# Substitutions in a nanobody directed at adenosylmethionine decarboxylase

The target was adenosylmethionine decarboxylase from Pseudomonadota.

Target sequence: MDGLHLTADLYDCQCPAAWLVDAQALAALCNQAVADAGLTRMHDSWVPFPGHNGQPGGVTGVVLLAESHVAIHTWPELGHVTLDVYVCNFSGDNSAKAQQVVDTLVGALQPRRCQHQRLQRGSLQTGQGTAAGLPR

Starting nanobody, numbered sequentially along the chain: DVQLVESGGGLVQPGGSLRLSCAASESIFRNYGMAWYRQGPGEQRELVAVIFSDGTTVYADSVKGRFTISRDNAKNMVYLLMSNLRPEDTAVYYCNRLNRAPWGQGTQVTVSS

In silico complex, binder last:
């Protein structure tokens, strides 16, 4: 299976607080980002964490796609978010759509600093050592 | 290609109101989340308000209770009603599909006595 896994670590997000602490609000943002990118949502699940020291807890959630997933976690006490978008390209190239989801979420969450990674997953090429030009 | 044209900016005194308008060239407007952003001199563009395709709204904490985003999908319009304006609301305001290029020219709002 030939897949693209995008990650983003977002620091000191300047977004509305609801997107860090309210599971329903974060779900609406993520589901809209998926729909806007033209990916197909199959299911989603969202879990708010309990608060600590009088501060609201974060949210963890996932959007399950026909092509794989979006996962996101928030740490409102730090203003941090980690997210990843994984798409399978076996039946078509979803790489631009996956990047669009990342860009939409980053633009909405408004981090002061972010770090990105891009991983190729599940190569369909045969054997070891014979695939020319294949990133990991 | 969707083109977005912002209008309705101007000079207003503190405590005043303005209504910004965003016209889109694409008739399938209702399927997208739409947002207002603003950018002050030398600052990064910041999110102000979002309205999702289902009508759900979210506001930056600095404008909550003072600004109202709305949409008219039949007219391909998004609006931002700004009330109780403050000098720190001075910026160029942009309408966008949740941080998607290309950006419009924006409309200047200046809050000054």
């Amino acid at each position: 299976m030939d897949g693209l896994h995008l990650t983003a670590d977002l620091y000191d997000c300047q977004c509305p607080a609801a997107w860090l602490v309210d599971a329903q609000a974060l779900a609406a943002l993520c589901n809209q980002a998926v729909a806007d990118a033209g990916l197909t949502r199959m299911h989603d699940s969202w879990v708010p964490f309990p608060g600590h020291n009088g501060q609201p807890g974060g949210v963890t959630g996932v959007v399950l796609l026909a092509e794989s997933h979006v996962a996101i976690h928030t740490w409102p006490e730090l203003g941090h978010v980690t997210l990843d978008v994984y798409v399978c390209n076996f039946s078509g190239d979803n790489s631009a759509k996956a990047q669009q989801v990342v860009d939409t979420l980053v633009g909405a969450l408004q981090p002061r600093r972010c770090q990105h990674q891009r991983l190729q997953r599940g190569s369909l090429q045969t054997g070891q050592g014979t695939a020319a030009g294949l990133p990991r | 290609d969707v083109q977005l044209v912002e209008s309705g900016g101007g000079l207003v005194q503190p405590g005043g109101s303005l209504r910004l308008s965003c016209a889109a060239s694409e008739s399938i407007f209702r399927n997208y989340g739409m947002a207002w952003y603003r950018q002050g001199p030398g600052e990064q563009r910041e999110l102000v308000a979002v309205i999702f395709s289902d009508g759900t709204t979210v506001y930056a904490d600095s404008v909550k209770g003072r600004f109202t985003i709305s949409r008219d999908n039949a007219k391909n319009m998004v609006y931002l009603l700004m009330s109780n304006l403050r000098p720190e609301d001075t910026a160029v305001y942009y309408c966008n599909r949740l941080n998607r290029a290309p950006w419009g020219q924006g409309t200047q709002v200046t809050v000054s006595s």

All structures and changes in binding were computed predictions, and none was checked by measurement.

## Round 1: Ser53Thr and Leu98Asn

Ser53, in the binder's CDR2 loop, hydrogen-bonded to target Gln32 through both backbone and side chain, while Leu98 in CDR3 rested on target Thr104. Given Ser53Thr and Leu98Asn, the binder was predicted to bind far worse, so the starting design remained the parent.

The variant could not be placed reliably on the target. Threonine's extra methyl may have crowded the hydrogen bonds, or asparagine may have been too polar to replace leucine.

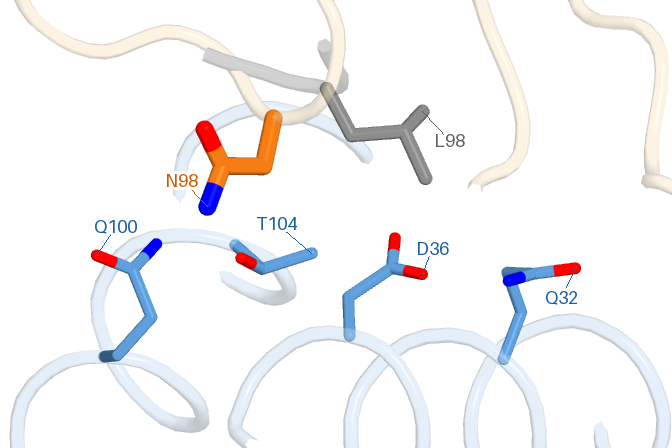
Leu98Asn overlaid on the parent's pose, with the old side chain gray, the new one orange, and target Gln32, Asp36, Gln100 and Thr104 blue. Throughout, dashed lines are the polar contacts of just the one model drawn; the text goes by what most predictions agree on, which may be fewer bonds.

## Round 2: Val50Leu, Phe52Ile and Arg100Tyr

In CDR2, Val50 lay against target Trp19, and Phe52 covered Ala28, Leu29 and Gln32 on a target helix. Arg100 in CDR3 grazed target Asp36, Gln100 and Thr104. Together, Val50Leu, Phe52Ile and Arg100Tyr were likely a large setback and were dropped.

No dependable binding geometry emerged. Both CDR2 substitutions stayed hydrophobic, so shape may have mattered, although losing arginine's charge could also have contributed.

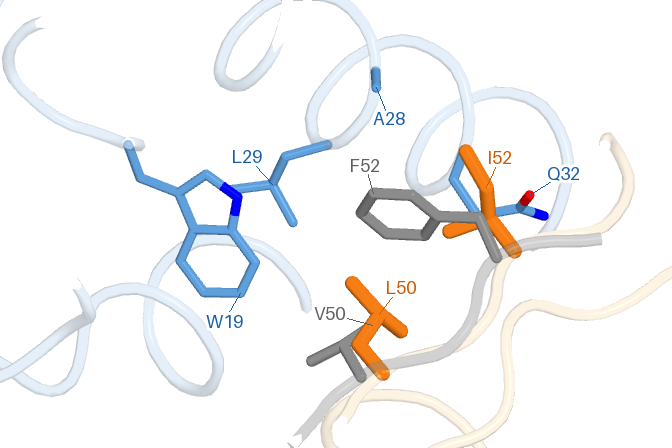
Phe52Ile and Val50Leu beside target Trp19, Ala28, Leu29 and Gln32.

## Round 3: Phe52Tyr

Phe52Tyr added only a hydroxyl to the ring covering target Ala28, Leu29 and Gln32. Applied to the parent, it strongly disfavored predicted binding and was not kept.

The new contacts were uncertain, but the loss belonged to a single substitution. Burying a hydroxyl without a hydrogen-bond partner is costly, and this largely nonpolar patch may have offered neither a partner nor room.

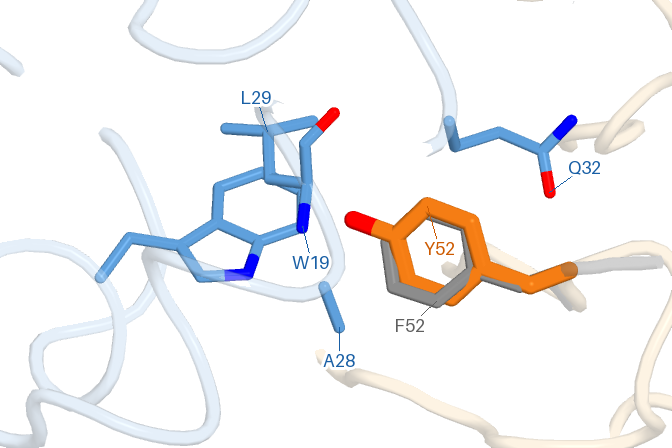
Phe52Tyr overlaid on the parent's pose, near target Trp19, Ala28, Leu29 and Gln32.

## Round 4: Phe52Leu, Ser53Lys and Tyr59Thr

Within CDR2, Phe52 and Ser53 both engaged target Gln32, while Tyr59 brushed Pro16 in a target loop. With Phe52Leu, Ser53Lys and Tyr59Thr, the binder was expected to bind much worse, and the parent stood.

The modelled complex was unreliable. Losing the flat ring or replacing compact serine with long, charged lysine were both plausible causes.

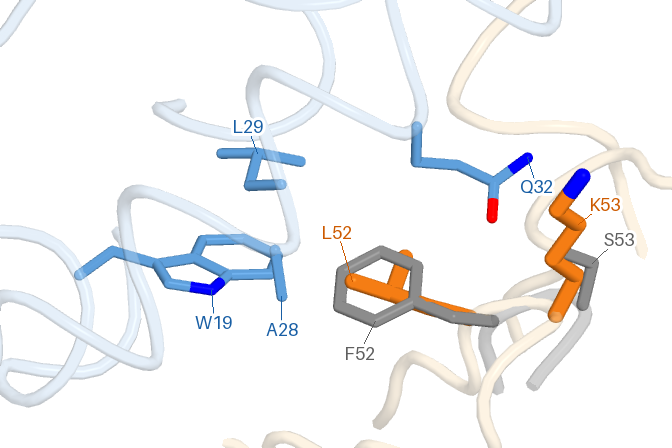
Phe52Leu and Ser53Lys with target Trp19, Ala28, Leu29 and Gln32.

## Round 5: Phe52Tyr and Leu98Phe

Phe52Tyr again altered the ring over target Ala28, Leu29 and Gln32, while Leu98Phe enlarged the side chain on target Thr104. The pair was likely a major setback and was discarded.

No trustworthy contacts could be read. Since Phe52Tyr alone had fared badly, this round said little about Leu98Phe.

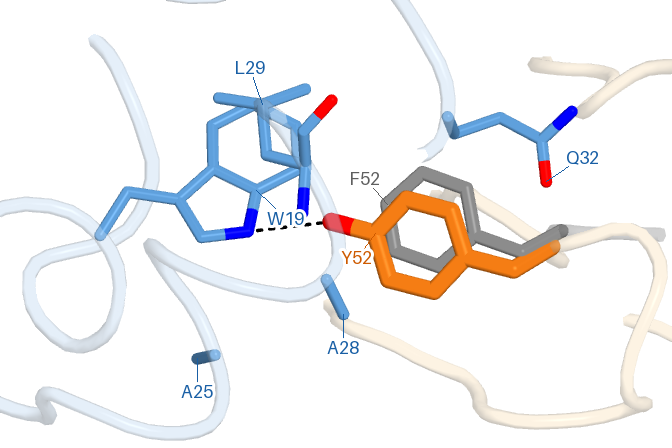
Phe52Tyr among target Trp19, Ala25, Ala28, Leu29 and Gln32.

## Round 6: Ile28Asn and Arg97Gly

Neither Ile28 in CDR1 nor Arg97 in CDR3 touched the target consistently. Applied to the parent, Ile28Asn and Arg97Gly favored predicted binding, and both were carried forward.

The new residues made no lasting contact either. Elsewhere, the backbone of binder Gly33 gained a hydrogen bond to target Asp36, while binder Leu98 and Asn99 lost their packing against target Thr104 and Gly107, respectively. The loops may have resettled, but the contacts did not clearly explain the gain.

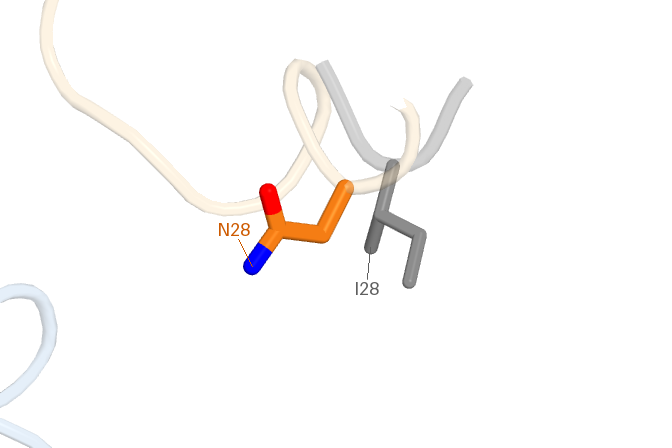
Ile28Asn, with no target residue near enough to draw.

## Round 7: Gly33Ala

Gly33 in CDR1 reached target Asp36 through its backbone. Given Gly33Ala, the binder was predicted to bind better, and this variant became the parent.

Ala33 sat against target Gln32 in place of that hydrogen bond. Binder Phe52, Thr56 and Val58 gained packing with target Trp19, Ala28 and Ala25, respectively, while binder Tyr32 eased off target Asp36. The added methyl probably filled a small gap or steadied the backbone, letting CDR2 seat more closely.

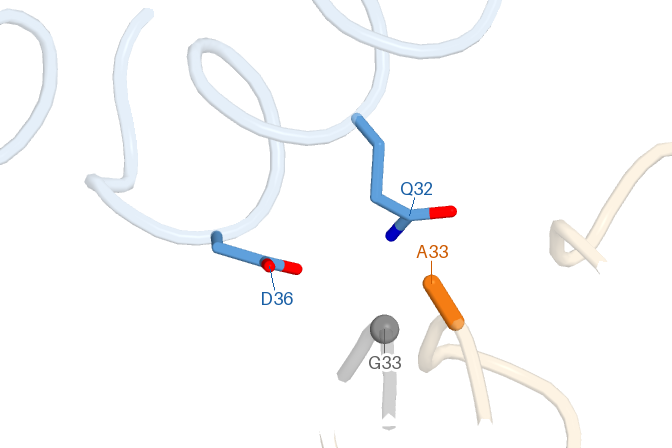
Gly33Ala next to target Gln32 and Asp36.

## Round 8: Ser53Gly and Val58Tyr

Binder Ser53 hydrogen-bonded to target Gln32, and Val58 in CDR2 nestled among target Pro16, Trp19 and Ala25. Ser53Gly with Val58Tyr was likely a large setback, leaving the parent unchanged.

Gly53 only skimmed target Gln32, and Tyr58 kept target Trp19 and Ala25 but lost Pro16. Binder Thr56 left target Ala28, and binder Asp61 lost its hydrogen bond to the backbone of target Ala17. Glycine may have removed a polar anchor while bulky tyrosine displaced its neighbors.

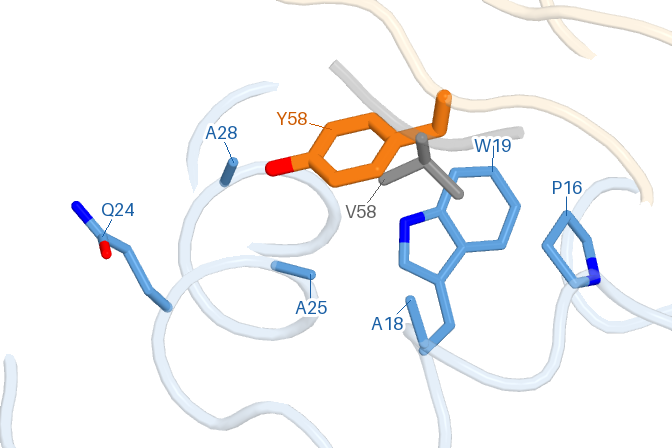
Val58Tyr facing target Pro16, Trp19, Ala25 and nearby residues.

## Round 9: Ser53Leu, Asp54Ser and Thr56Phe

In CDR2, Ser53 bonded to target Gln32, while Asp54 lightly touched target Ala28 and Thr56 leaned on it. Applied to the parent, Ser53Leu, Asp54Ser and Thr56Phe strongly disfavored computed binding and were dropped.

Leu53 met target Gln32 without hydrogen bonds, Ser54 made no stable contact, and Phe56 spread across target Gln24, Ala25 and Ala28. The backbones of binder Arg45 and Leu47 gained hydrogen bonds to target Gln110, but binder Val58 left target Ala25. The added contacts perhaps could not repay the loss of serine's hydrogen bonds.

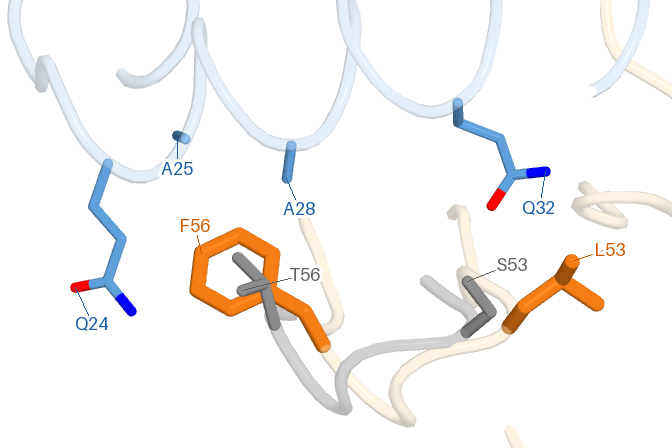
Thr56Phe and Ser53Leu along target Gln24, Ala25, Ala28 and Gln32.

## Round 10: Asn31Thr, Tyr32Arg and Ser53Gln

In CDR1, Asn31 hydrogen-bonded through its backbone to target Gln32, also the partner of binder Ser53. Binder Tyr32 grazed target Gln32 and Asp36. With Asn31Thr, Tyr32Arg and Ser53Gln, the binder was expected to bind far worse, so the parent stayed.

Thr31 and Arg32 reproduced the old contacts. Gln53 kept the backbone hydrogen bond but lost the side-chain one, and binder Val58 slipped off target Ala25. This suggested that position 53 needed serine's short reach as well as its polarity.

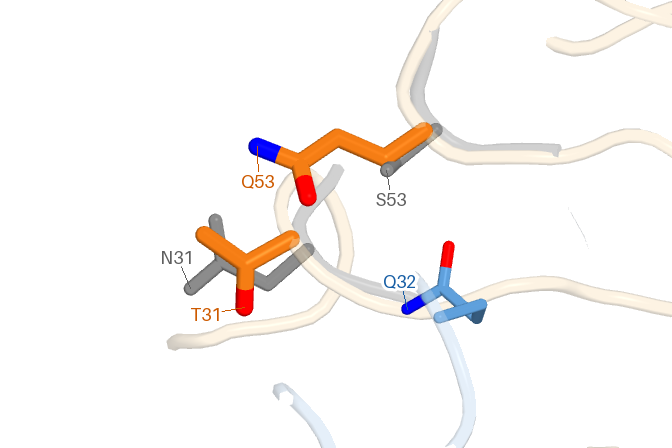
Asn31Thr and Ser53Gln around target Gln32.

## Round 11: Tyr59Phe, Leu98Met and Asn99Asp

Binder Tyr59 brushed target Pro16. In CDR3, Leu98 just reached target Trp19, Leu29 and Ala108, and Asn99 again rested on target Gly107. Tyr59Phe, Leu98Met and Asn99Asp were likely a major setback and were not retained.

The variant's placement was uncertain. Aspartate may have brought a poorly solvated charge to the target surface, but its effect was not isolated.

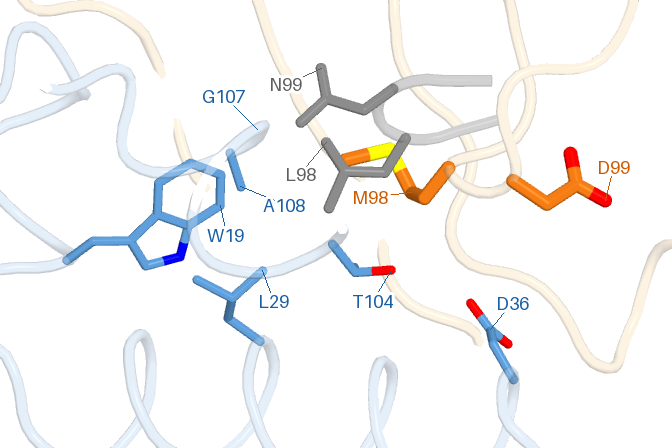
Leu98Met and Asn99Asp overlaid on the parent's pose, near target Trp19, Leu29, Gly107 and Ala108.

## Round 12: Tyr32Phe, Ser53Arg and Asn99Ile

Binder Tyr32 skimmed target Gln32 and Asp36, binder Ser53 bonded to that glutamine, and binder Asn99 lay on target Gly107. Applied to the parent, Tyr32Phe, Ser53Arg and Asn99Ile sharply disfavored predicted binding and were discarded.

No reliable complex resulted. Arginine probably could not reproduce serine's close hydrogen bonding, though the other substitutions also removed polar groups.

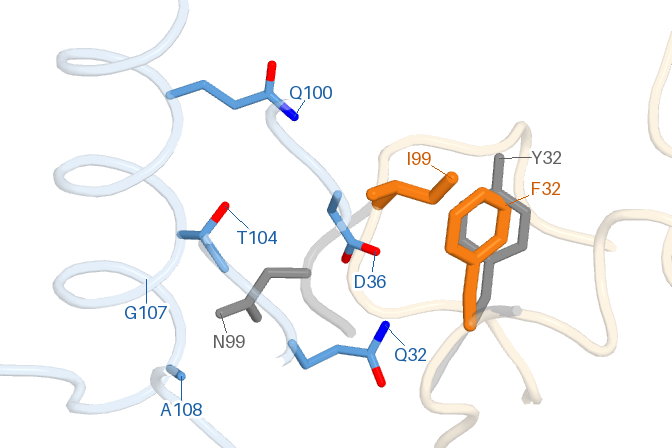
Asn99Ile and Tyr32Phe overlaid on the parent's pose, near target Gln32, Asp36, Thr104 and Gly107.

## Round 13: Thr56Asp and Arg100Pro

Binder Thr56 sat against target Ala28, and binder Arg100 now formed a salt bridge with target Asp36. Given Thr56Asp and Arg100Pro, the binder was predicted to bind much worse, and the parent was kept.

The new interface could not be modelled dependably. A charge beside nonpolar alanine may have been costly, as may proline, which cannot form a salt bridge and restricts the backbone.

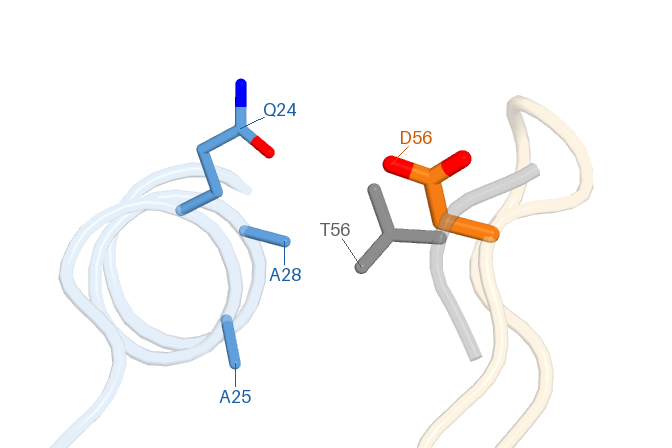
Thr56Asp beside target Gln24, Ala25 and Ala28.

## Round 14: Asn31Ser, Gly97Arg and Leu98Phe

On the binder, Asn31 bonded through its backbone to target Gln32, Gly97 had no steady partner, and Leu98 lightly touched target Trp19, Leu29 and Ala108. Asn31Ser, Gly97Arg and Leu98Phe were likely an improvement and gave the new parent.

Ser31 preserved the backbone bond, the restored Arg97 formed a salt bridge with target Asp36, and Phe98 pressed against target Trp19, Leu29 and Ala108. Binder Asn99 lost its packing with target Gly107. Charge pairing and fuller hydrophobic contact may both have helped. Arg97 had lacked this bridge at the start, so its role apparently depended on its surroundings.

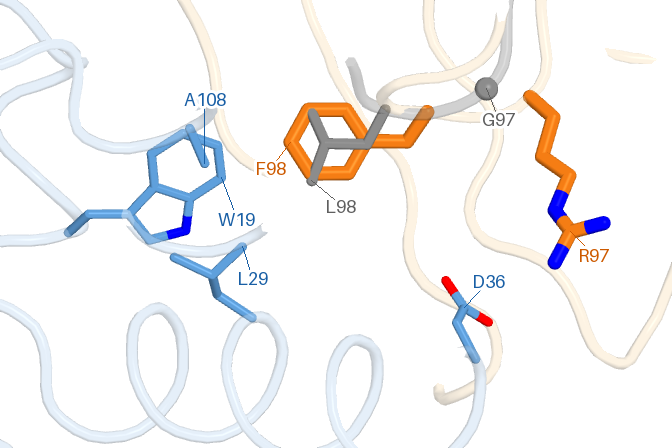
Leu98Phe and Gly97Arg with target Trp19, Leu29, Asp36 and Ala108.

## Round 15: Tyr32Arg, Phe52Asn and Asp54Met

Binder Phe52 covered target Trp19, Ala28, Leu29 and Gln32. Binder Tyr32 grazed target Gln32 and Asp36, and binder Asp54 brushed target Ala28. Applied to the parent, Tyr32Arg, Phe52Asn and Asp54Met strongly disfavored computed binding and were dropped.

No convincing placement was found. Small, polar asparagine probably could not cover the hydrophobic patch as the ring had.

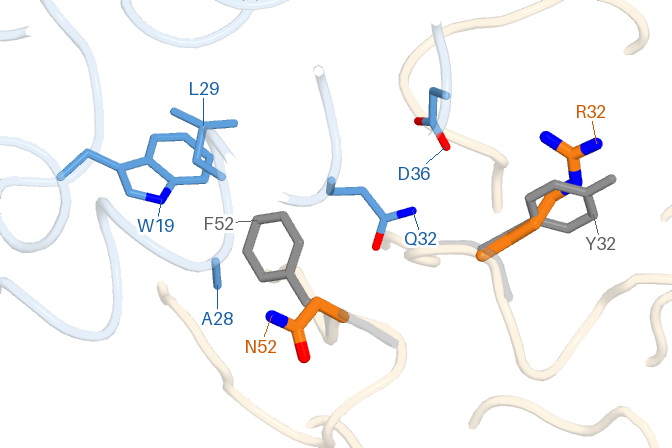
Phe52Asn and Tyr32Arg overlaid on the parent's pose, near target Trp19, Ala28, Leu29, Gln32 and Asp36.

## The resulting design: Ile28Asn, Asn31Ser, Gly33Ala and Leu98Phe

The best design came from round 14. Its interface was modelled with confidence, and it was predicted to bind far better than the starting nanobody.

Final sequence: DVQLVESGGGLVQPGGSLRLSCAASESNFRSYAMAWYRQGPGEQRELVAVIFSDGTTVYADSVKGRFTISRDNAKNMVYLLMSNLRPEDTAVYYCNRFNRAPWGQGTQVTVSS

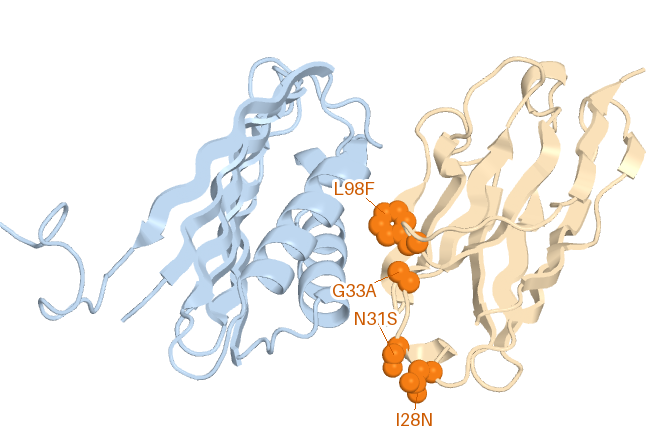
The final complex, with the target pale blue, the binder pale orange and side chains differing from the start as orange spheres.

## What this target wanted from a binder

The predictions favored closely fitted hydrophobic side chains around target Trp19. On the binder, these were framework Leu47, Val50, Val58, and the rings of Phe52 and Phe98, which also reached target Leu29. Around target Gln32 they favored small binder residues: Ala33 for packing, Ser53 for hydrogen bonding, and the backbone of position 31. Gly33Ala was the only gain isolated to one substitution.

Polar contacts completed the modelled interface. Binder Arg97 paired with target Asp36, binder Thr56 hydrogen-bonded to target Gln24, and binder Asp61 and Asn99 bonded to the target backbone at Ala17 and Thr104, respectively.

The predictions argued most consistently against replacing binder Phe52, even with tyrosine, or Ser53, although serine was never changed alone. More tentatively, since each came with other substitutions, they disfavored bulky rings at binder positions 56 and 58, aspartate at 56 or 99, and proline at 100.